# Binding the C-terminal domain of a Roseburia flagellar protein

The surface covered by the binder combines two helical stretches, bearing both hydrophobic and charged side chains, with a largely hydrophobic terminal loop. It belongs to a Roseburia protein containing a flagellar hook-associated protein 2 C-terminal domain.

Target sequence: MSTKVSSGVSLSTNYFLRNFYTNNQKAAKTSGRSGYSNVELSYEDSRALNRAAKRISKSDFGSDTDEKDDDLNDTSKAAIEAFVDTYNYTVTSGKSSSDYETKRYVKQLNTLSKKHADELEDLGITINSDGTLDLNKDLLKTANNSKARKLLSPDQEYPQKLVKLSRKMNSAVQENIMSLISTQNMHIDISL

Starting binder, 84 residues: SENMTPEERAEEFAKLRESVLIYKVILHRMKARGASKENLEKLRQQMIDFAEKNSDFPSIVADIAELLKDLDSDDKELFEDDAD

A model of the two together, with the target as the first chain:
Amino acid sequence: MSTKVSSGVSLSTNYFLRNFYTNNQKAAKTSGRSGYSNVELSYEDSRALNRAAKRISKSDFGSDTDEKDDDLNDTSKAAIEAFVDTYNYTVTSGKSSSDYETKRYVKQLNTLSKKHADELEDLGITINSDGTLDLNKDLLKTANNSKARKLLSPDQEYPQKLVKLSRKMNSAVQENIMSLISTQNMHIDISL
Amino acid sequence: SENMTPEERAEEFAKLRESVLIYKVILHRMKARGASKENLEKLRQQMIDFAEKNSDFPSIVADIAELLKDLDSDDKELFEDDAD
């Protein structure tokens, strides 16, 4: 695919940032993160994880009443890959935060994932010592719907808590951003 | 711009990116909470003024242009993730 115009995807462009985590982009785009502040990365990363977790909740993993336990379809595998990518960005940017509440939510994400480690391993996902996730795509290709349902169906704790924790983390980051108004001497003549 | 060292320009750019981020969060909160047309128009004008004042930084102007498109958008999915 041709990247015919820019030197890379800019995190300062809201549209590009929201789509960054749905495109499985490679080396040149990931190197662009070094130019952005930790607070901006945490804002966008936690938003992206929240969207990925909601997308997981809407994925079709079949039903326990199905006679066949089909393999994951391509859409479901893409949703899981996007979840792992956004989760890892969120953990990485959140761990580097100077904000206690942001770091606390990263710890809660880690605790949640450790609680479900066996179900994650069924999908080819292992937990690294730094709290990030390792996805083995070959194992994911052989995973079936019943394994995904045990962890990721919308009535399961894991996706529900992912949505809640990513949202709470994003809210904590938003409060940090709003506190910058006085530091920047911005005059916001708007009732919020 | 005219007299800035590369280090001074980088520092100014970093401040401008923070301001854009503040505008982005304000916009997203206002859209999620159903802010009045009057308040949205005040934000629009402040963002336009900010972009005009900082036209020496093209990526800042581009970022504000994207926020102005978001301000006019009726796409509820664009803003639902920011609501409590």
């Amino acid at each position: 695919m041709s990247t015919k115009v820019s030197s890379g995807v800019s995190l300062s462009t809201n549209y590009f940032l929201r789509n960054f985590y749905t495109n499985n982009q490679k080396a040149a785009k990931t190197s662009g993160r070094s130019g952005y502040s930790n607070v901006e990365l945490s804002y966008e990363d936690s938003r992206a994880l929240n969207r990925a977790a909601k997308r997981i909740s809407k994925s079709d993993f079949g039903s326990d009443t199905d006679e066949k336990d089909d393999d994951l379809n391509d859409t479901s595998k893409a949703a899981i890959e996007a979840f792992v990518d956004t989760y890892n960005y969120t953990v990485t940017s959140g761990k580097s935060s100077s904000d206690y509440e942001t770091k606390r939510y990263v710890k809660q994400l880690n605790t949640l994932s450790k609680k479900h480690a066996d179900e994650l391993e069924d999908l080819g996902i292992t937990i690294n010592s730094d709290g990030t996730l390792d996805l083995n795509k070959d194992l994911l290709k052989t995973a079936n719907n019943s394994k995904a349902r045990k962890l990721l169906s919308p009535d399961q704790e894991y996706p529900q808590k992912l949505v809640k924790l990513s949202r709470k983390m994003n809210s904590a980051v938003q409060e940090n951003i709003m506190s910058l108004i006085s530091t920047q001497n911005m005059h916001i003549d708007i009732s919020l | 711009s005219e007299n800035m060292t590369p280090e001074e320009r980088a520092e100014e750019f970093a401040k401008l990116r923070e301001s854009v981020l503040i505008y982005k969060v304000i916009l997203h909160r206002m859209k999620a909470r159903g802010a009045s047309k009057e308040n949205l128009e005040k934000l629009r004008q402040q963002m336009i003024d900010f972009a005009e004042k900082n036209s020496d930084f093209p990526s800042i102007v581009a970022d504000i242009a994207e926020l102005l498109k978001d301000l006019d958008s009726d796409d509820k999915e664009l803003f639902e993730d920011d609501a409590d």

Binder helix 1 lies across target Tyr43, Ile177 and Met178, helix 2 meets the terminal loop, and helix 4 faces a basic patch around target Arg47. All structures and binding effects here are computed estimates that have not been tested experimentally. Each mutant is built on the best design so far, called the baseline, and substitutions always refer to the binder.

## Helix 1 and helix 3

The Arg17→Lys/Leu21→Arg mutant is predicted to bind far more weakly than the baseline. Arg17 originally contacts target Gly35 and Tyr36, while Leu21 nestles against target Val39, Glu40 and Ile177. The mutant cannot be placed reliably. Burying a charge at position 21 is a plausible cause, though neither substitution is isolated.

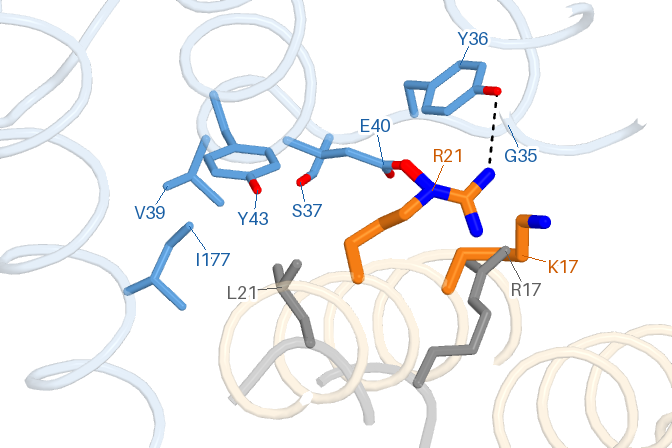
Arg17→Lys/Leu21→Arg, with old side chains gray, new ones orange, and target residues including Tyr36, Val39 and Ile177 blue. Only one of the repeated predictions is pictured each time, with dashes for its possible hydrogen bonds; some don't hold up in repeat predictions, and the text doesn't count them.

Asp63→Gln against the baseline is a predicted tie. Neither side chain at this helix 3 position holds a target contact. The binder shifts, exchanging hydrogen bonds elsewhere, and the starting design remains the baseline.

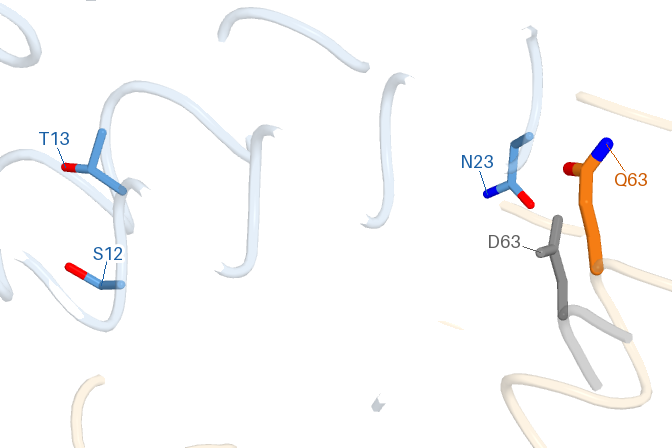
Asp63→Gln with target Ser12, Thr13 and Asn23.

## The terminal loop and the basic patch

With His28→Tyr/Gln46→Met, predicted affinity improves, and both are carried forward. His28 hydrogen-bonds to target Tyr43, whereas Tyr28 lies against target Arg47. Gln46 only grazes the terminal loop, whereas Met46 packs against its Ile188 and Ile190. Aromatic rings pair well with arginine, and methionine suits aliphatic neighbors, so either could contribute.

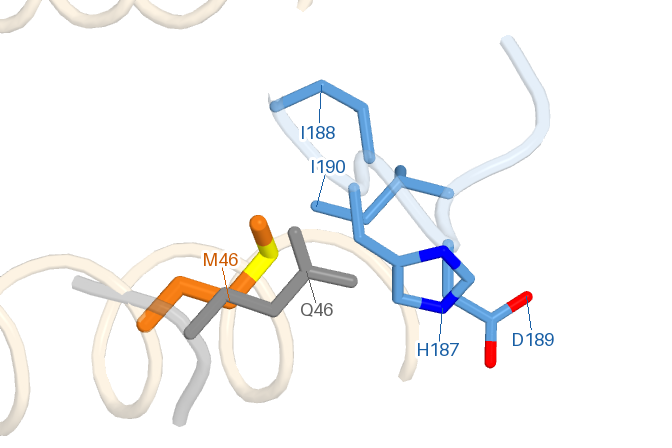
Gln46→Met with target Ile188 and Ile190.

Binding after Asp81→Trp is expected to weaken. Aspartate forms salt bridges with target Arg47, Arg51 and Lys54; tryptophan instead rests on target Asn50, Arg167 and Asn170. Binder Leu78 and Asp82 also lose hydrogen bonds, suggesting that the bulky ring displaces its neighbors.

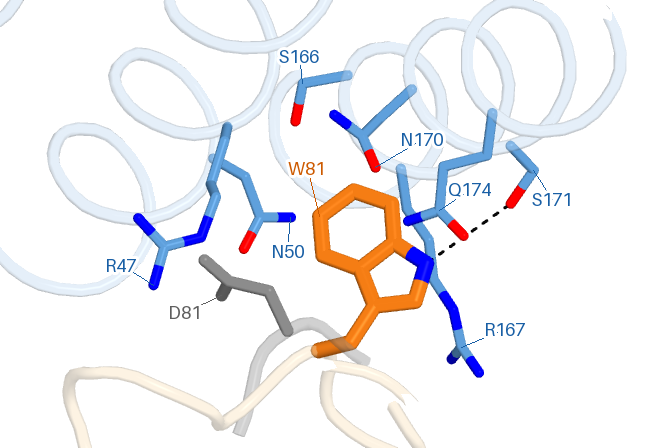
Asp81→Trp with target Asn50, Arg167 and Asn170.

## The middle of helix 1, and helix 3

The Ile22→Trp/Arg29→Glu mutant is predicted to bind far less avidly than the baseline. Ile22 fits among target Ile177, Leu180, Ile181 and Met186, and Arg29 pairs with target Gln174 and Glu175. No dependable bound arrangement emerges for the mutant. Crowding at position 22, charge repulsion at 29, or both could be responsible.

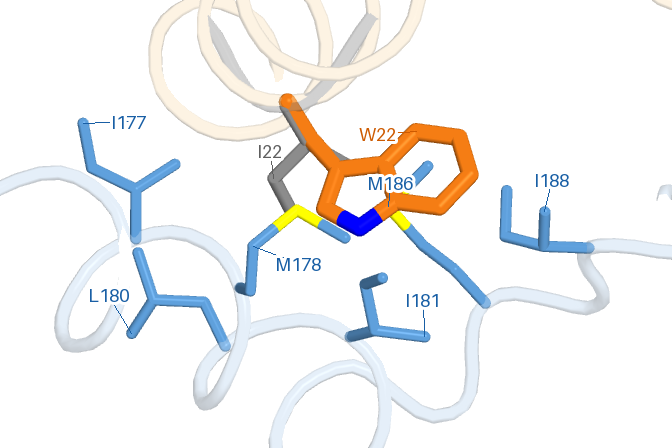
Ile22→Trp laid onto the earlier design's pose, with target Ile177, Leu180, Ile181 and Met186.

The Ser59→Ala mutant binds about as strongly as the baseline in the model. Neither residue engages the target steadily. Binder Arg17 gains a hydrogen bond to the backbone of target Gly35, without evident benefit, and serine stays.

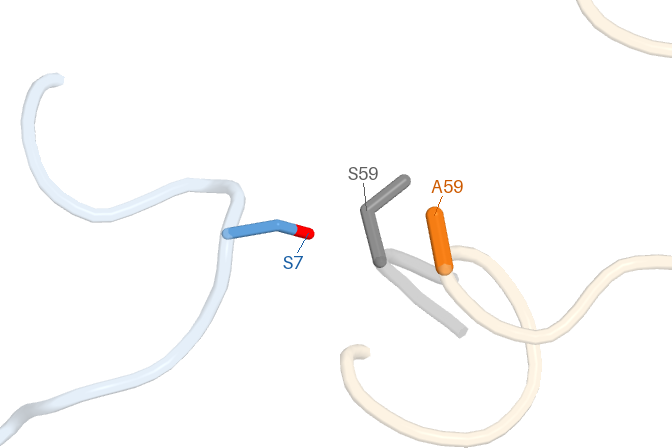
Ser59→Ala with target Ser7.

Comparing Arg29→Ser with the baseline, the predicted advantage goes to the baseline. The hydrogen bond to target Gln174 and salt bridge to Glu175 disappear. Serine is short and neutral, so this single substitution suggests that arginine's reach and charge matter.

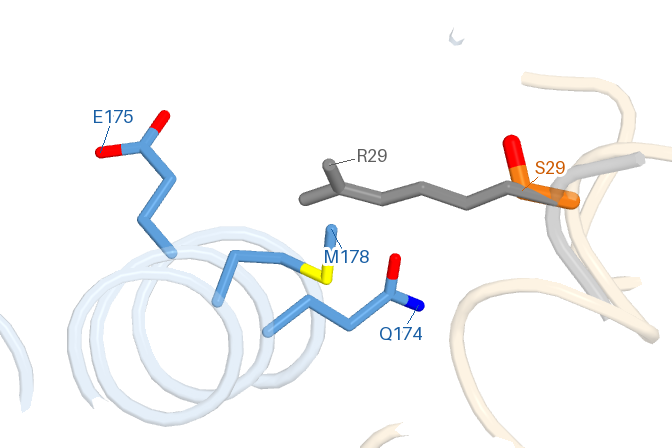
Arg29→Ser with target Gln174, Glu175 and Met178.

With Val25→Tyr/Leu43→Lys, computed affinity falls sharply. Val25 sits among target Tyr43, Gln174, Ile177 and Met178, and binder Leu43 touches target Ile190. The mutant's placement is uncertain. Tyrosine may overfill valine's space, and lysine may suit the hydrophobic loop poorly; their effects cannot be separated.

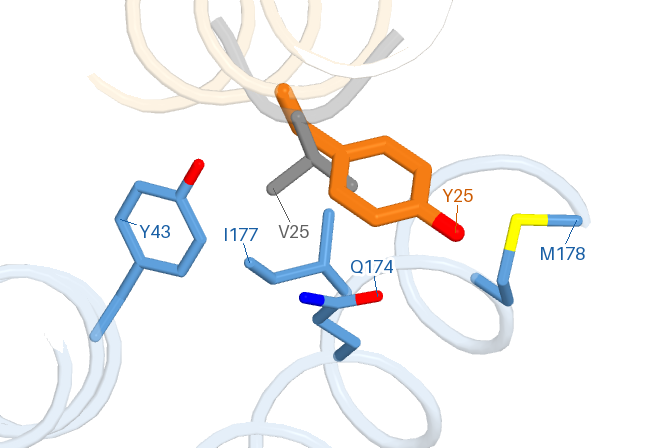
Val25→Tyr with target Tyr43, Gln174, Ile177 and Met178.

## Helix 4

Binding after Glu77→Ile is expected to be essentially unchanged. Isoleucine adds packing against target Tyr15, while the hydrogen bond to target Arg51 survives, being made by the binder's backbone. The baseline keeps glutamate.

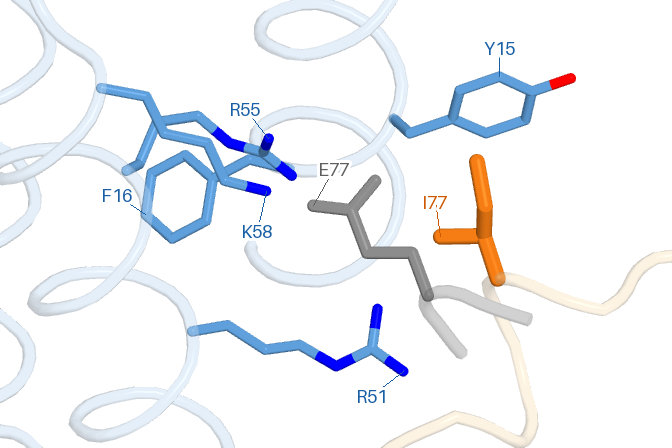
Glu77→Ile with target Tyr15 and Arg51.

The Asp81→Leu mutant is predicted to bind more avidly and becomes the baseline. It trades aspartate's salt bridges for packing against target Arg47, Asn50 and Asn170. Exposed salt bridges compete with water, and leucine may cover the nonpolar parts of these side chains without tryptophan's bulk. The binder also shifts, bringing its Lys15 against target Gln184 and its Arg17 off target Tyr36.

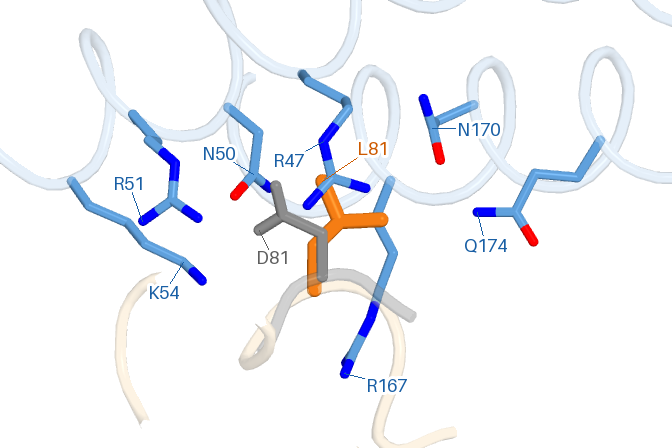
Asp81→Leu with target Arg47, Asn50 and Asn170.

## Around target Met186 and Ile188

The Tyr23→Ser mutant is computed to bind about as strongly as the baseline. Tyrosine leans on target Met186, which serine scarcely reaches. That packing seems dispensable, or is offset by a new hydrogen bond from binder Ser19 to target Gln184. Tyrosine is retained.

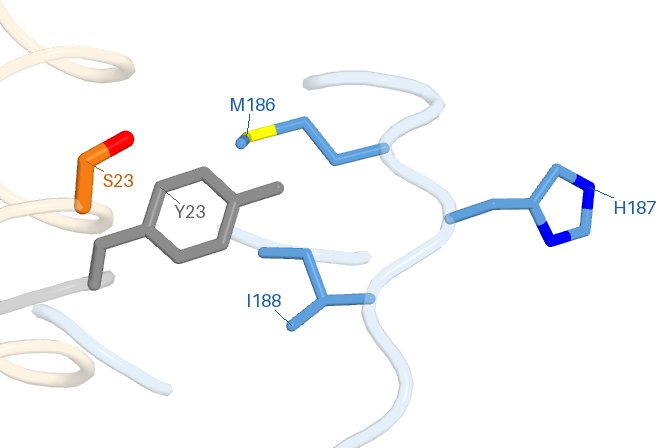
Tyr23→Ser with target Met186, His187 and Ile188.

Met46→Gln/Ser59→Glu against the baseline gives a predicted tie and is not adopted. Methionine's packing on target Ile188 gives way to glancing contact, and Glu59 merely brushes target Tyr36. This hints that Met46 contributes little.

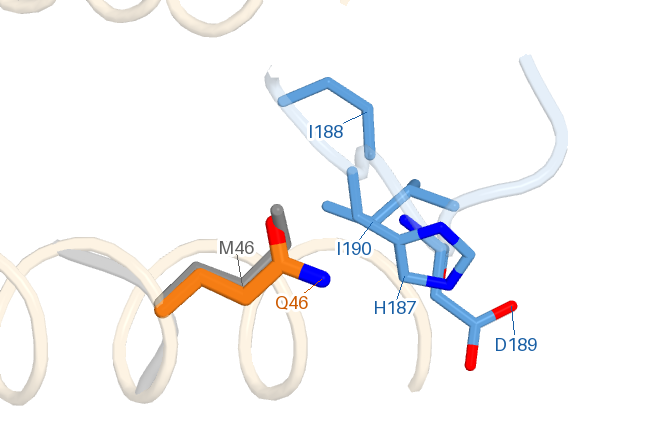
Met46→Gln, with the old binder laid onto the new pose, beside target Ile188 and Ile190.

## The target's helical face

With Lys53→Glu/Leu81→Gly, predicted affinity declines. Position 53 has no lasting target contact in either form, while glycine gives up leucine's packing on target Arg47, Asn50 and Asn170. Glycine also tends to destabilize helices, making position 81 the likelier, though unproven, cause.

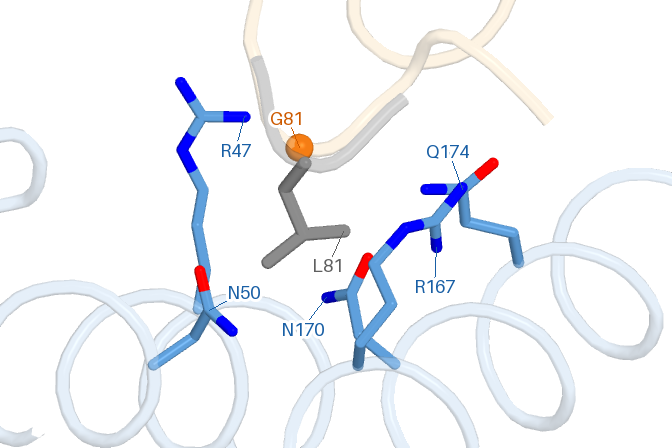
Leu81→Gly with target Arg47, Asn50 and Asn170.

Binding after Leu21→Phe is expected to be greatly reduced. Phenylalanine still touches target Glu40, Tyr43 and Ile177 but loses Val39. The binder shifts, and its Lys15, Glu18 and Ser19 lose packing contacts. Although hydrophobic, the rigid ring apparently fits poorly enough to unseat this part of helix 1.

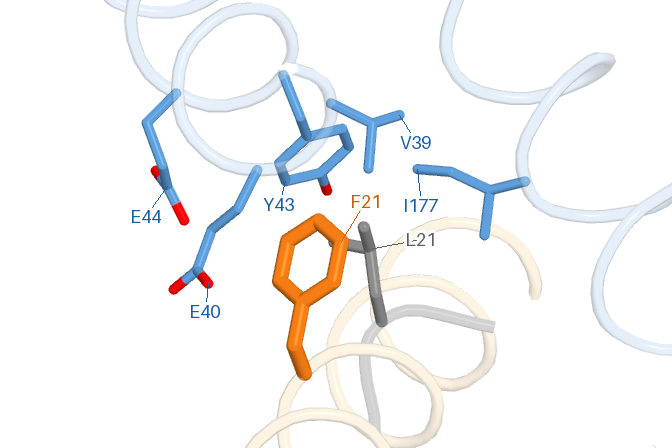
Leu21→Phe with target Val39, Glu40, Tyr43 and Ile177.

## Helices 1 and 2 near the terminal loop

The Met46→Gln/Lys53→Glu mutant is predicted to bind about as well as the baseline, which stands. Glutamine again loses the packing on target Ile188, and position 53 remains unengaged. Tolerance of Glu53 here supports attributing the Lys53→Glu/Leu81→Gly decline to glycine.

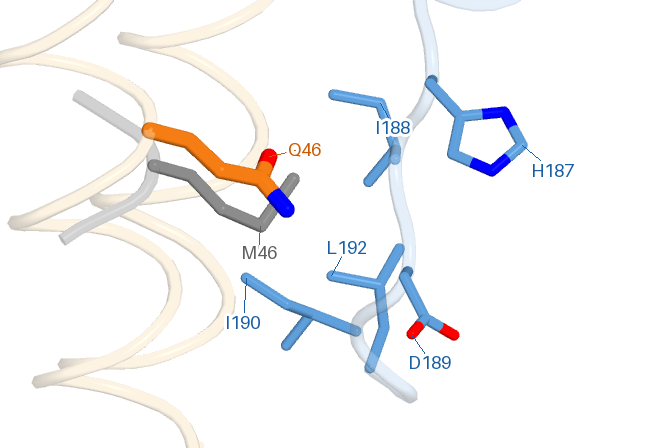
Met46→Gln with target His187, Ile188 and Ile190.

The Ser19→Tyr/Glu77→Gln mutant roughly matches the baseline in modeled binding and is not kept. Tyr19 extends serine's contact with target Met186 to Ile188, but binder Glu18 loses its hydrogen bond to target Gln184, so gains and losses may cancel. Position 77 goes from skimming target Arg51 to skimming Lys58.

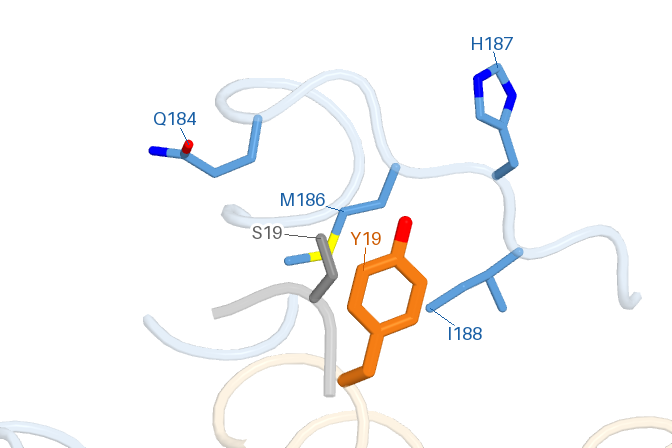
Ser19→Tyr with target Gln184, Met186 and Ile188.

Between Lys53→Leu and the baseline, neither has a predicted advantage. The binder shifts, but neither side chain makes a persistent target contact, consistent with a position outside the interface. Lysine stays.

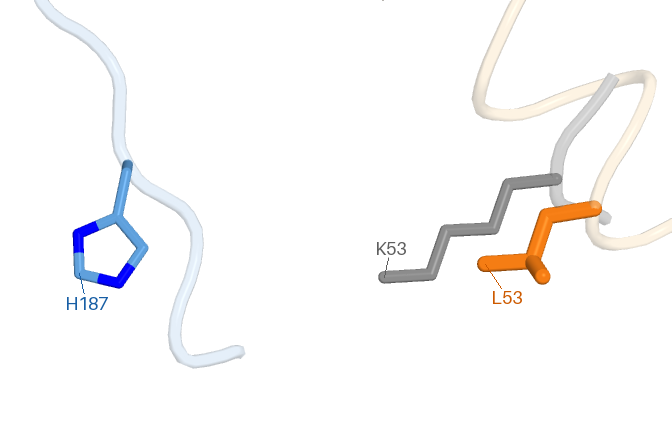
Lys53→Leu with target His187.

## The whole interface

The best design carries His28→Tyr/Gln46→Met/Asp81→Leu. It is predicted to bind far better than the starting design, and its interface is modeled with confidence.

Final sequence: SENMTPEERAEEFAKLRESVLIYKVILYRMKARGASKENLEKLRQMMIDFAEKNSDFPSIVADIAELLKDLDSDDKELFELDAD

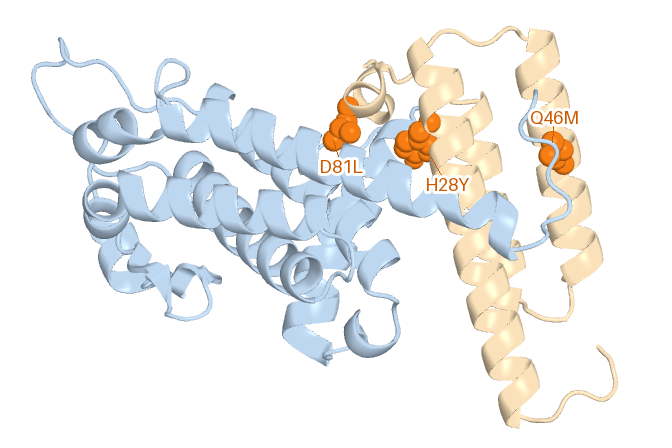
The final complex, with the target pale blue, the binder pale orange, and side chains that differ from the start as orange spheres.

The predictions favor a binder whose helix 1 presents compact aliphatic side chains, Leu21, Ile22 and Val25, to the surface around target Ile177. Aromatic or charged replacements are best avoided there, although only Leu21→Phe is examined alone. Binder position 29 favors a long, positive side chain that reaches target Gln174 and Glu175.

At binder position 81, the predictions favor a medium-sized hydrophobic residue despite the basic surroundings: leucine outperforms aspartate, tryptophan appears too large, and glycine probably offers too little. Binder Tyr28 and Met46 help as a pair. Since methionine can be reverted in other combinations at little predicted cost, tyrosine against target Arg47 is the likelier contributor.

Binder positions 19, 23, 53, 59, 63 and 77 tolerate substitution, but extra contacts at these margins bring no predicted gain. The models favor side chains sized to fit the target's helical face.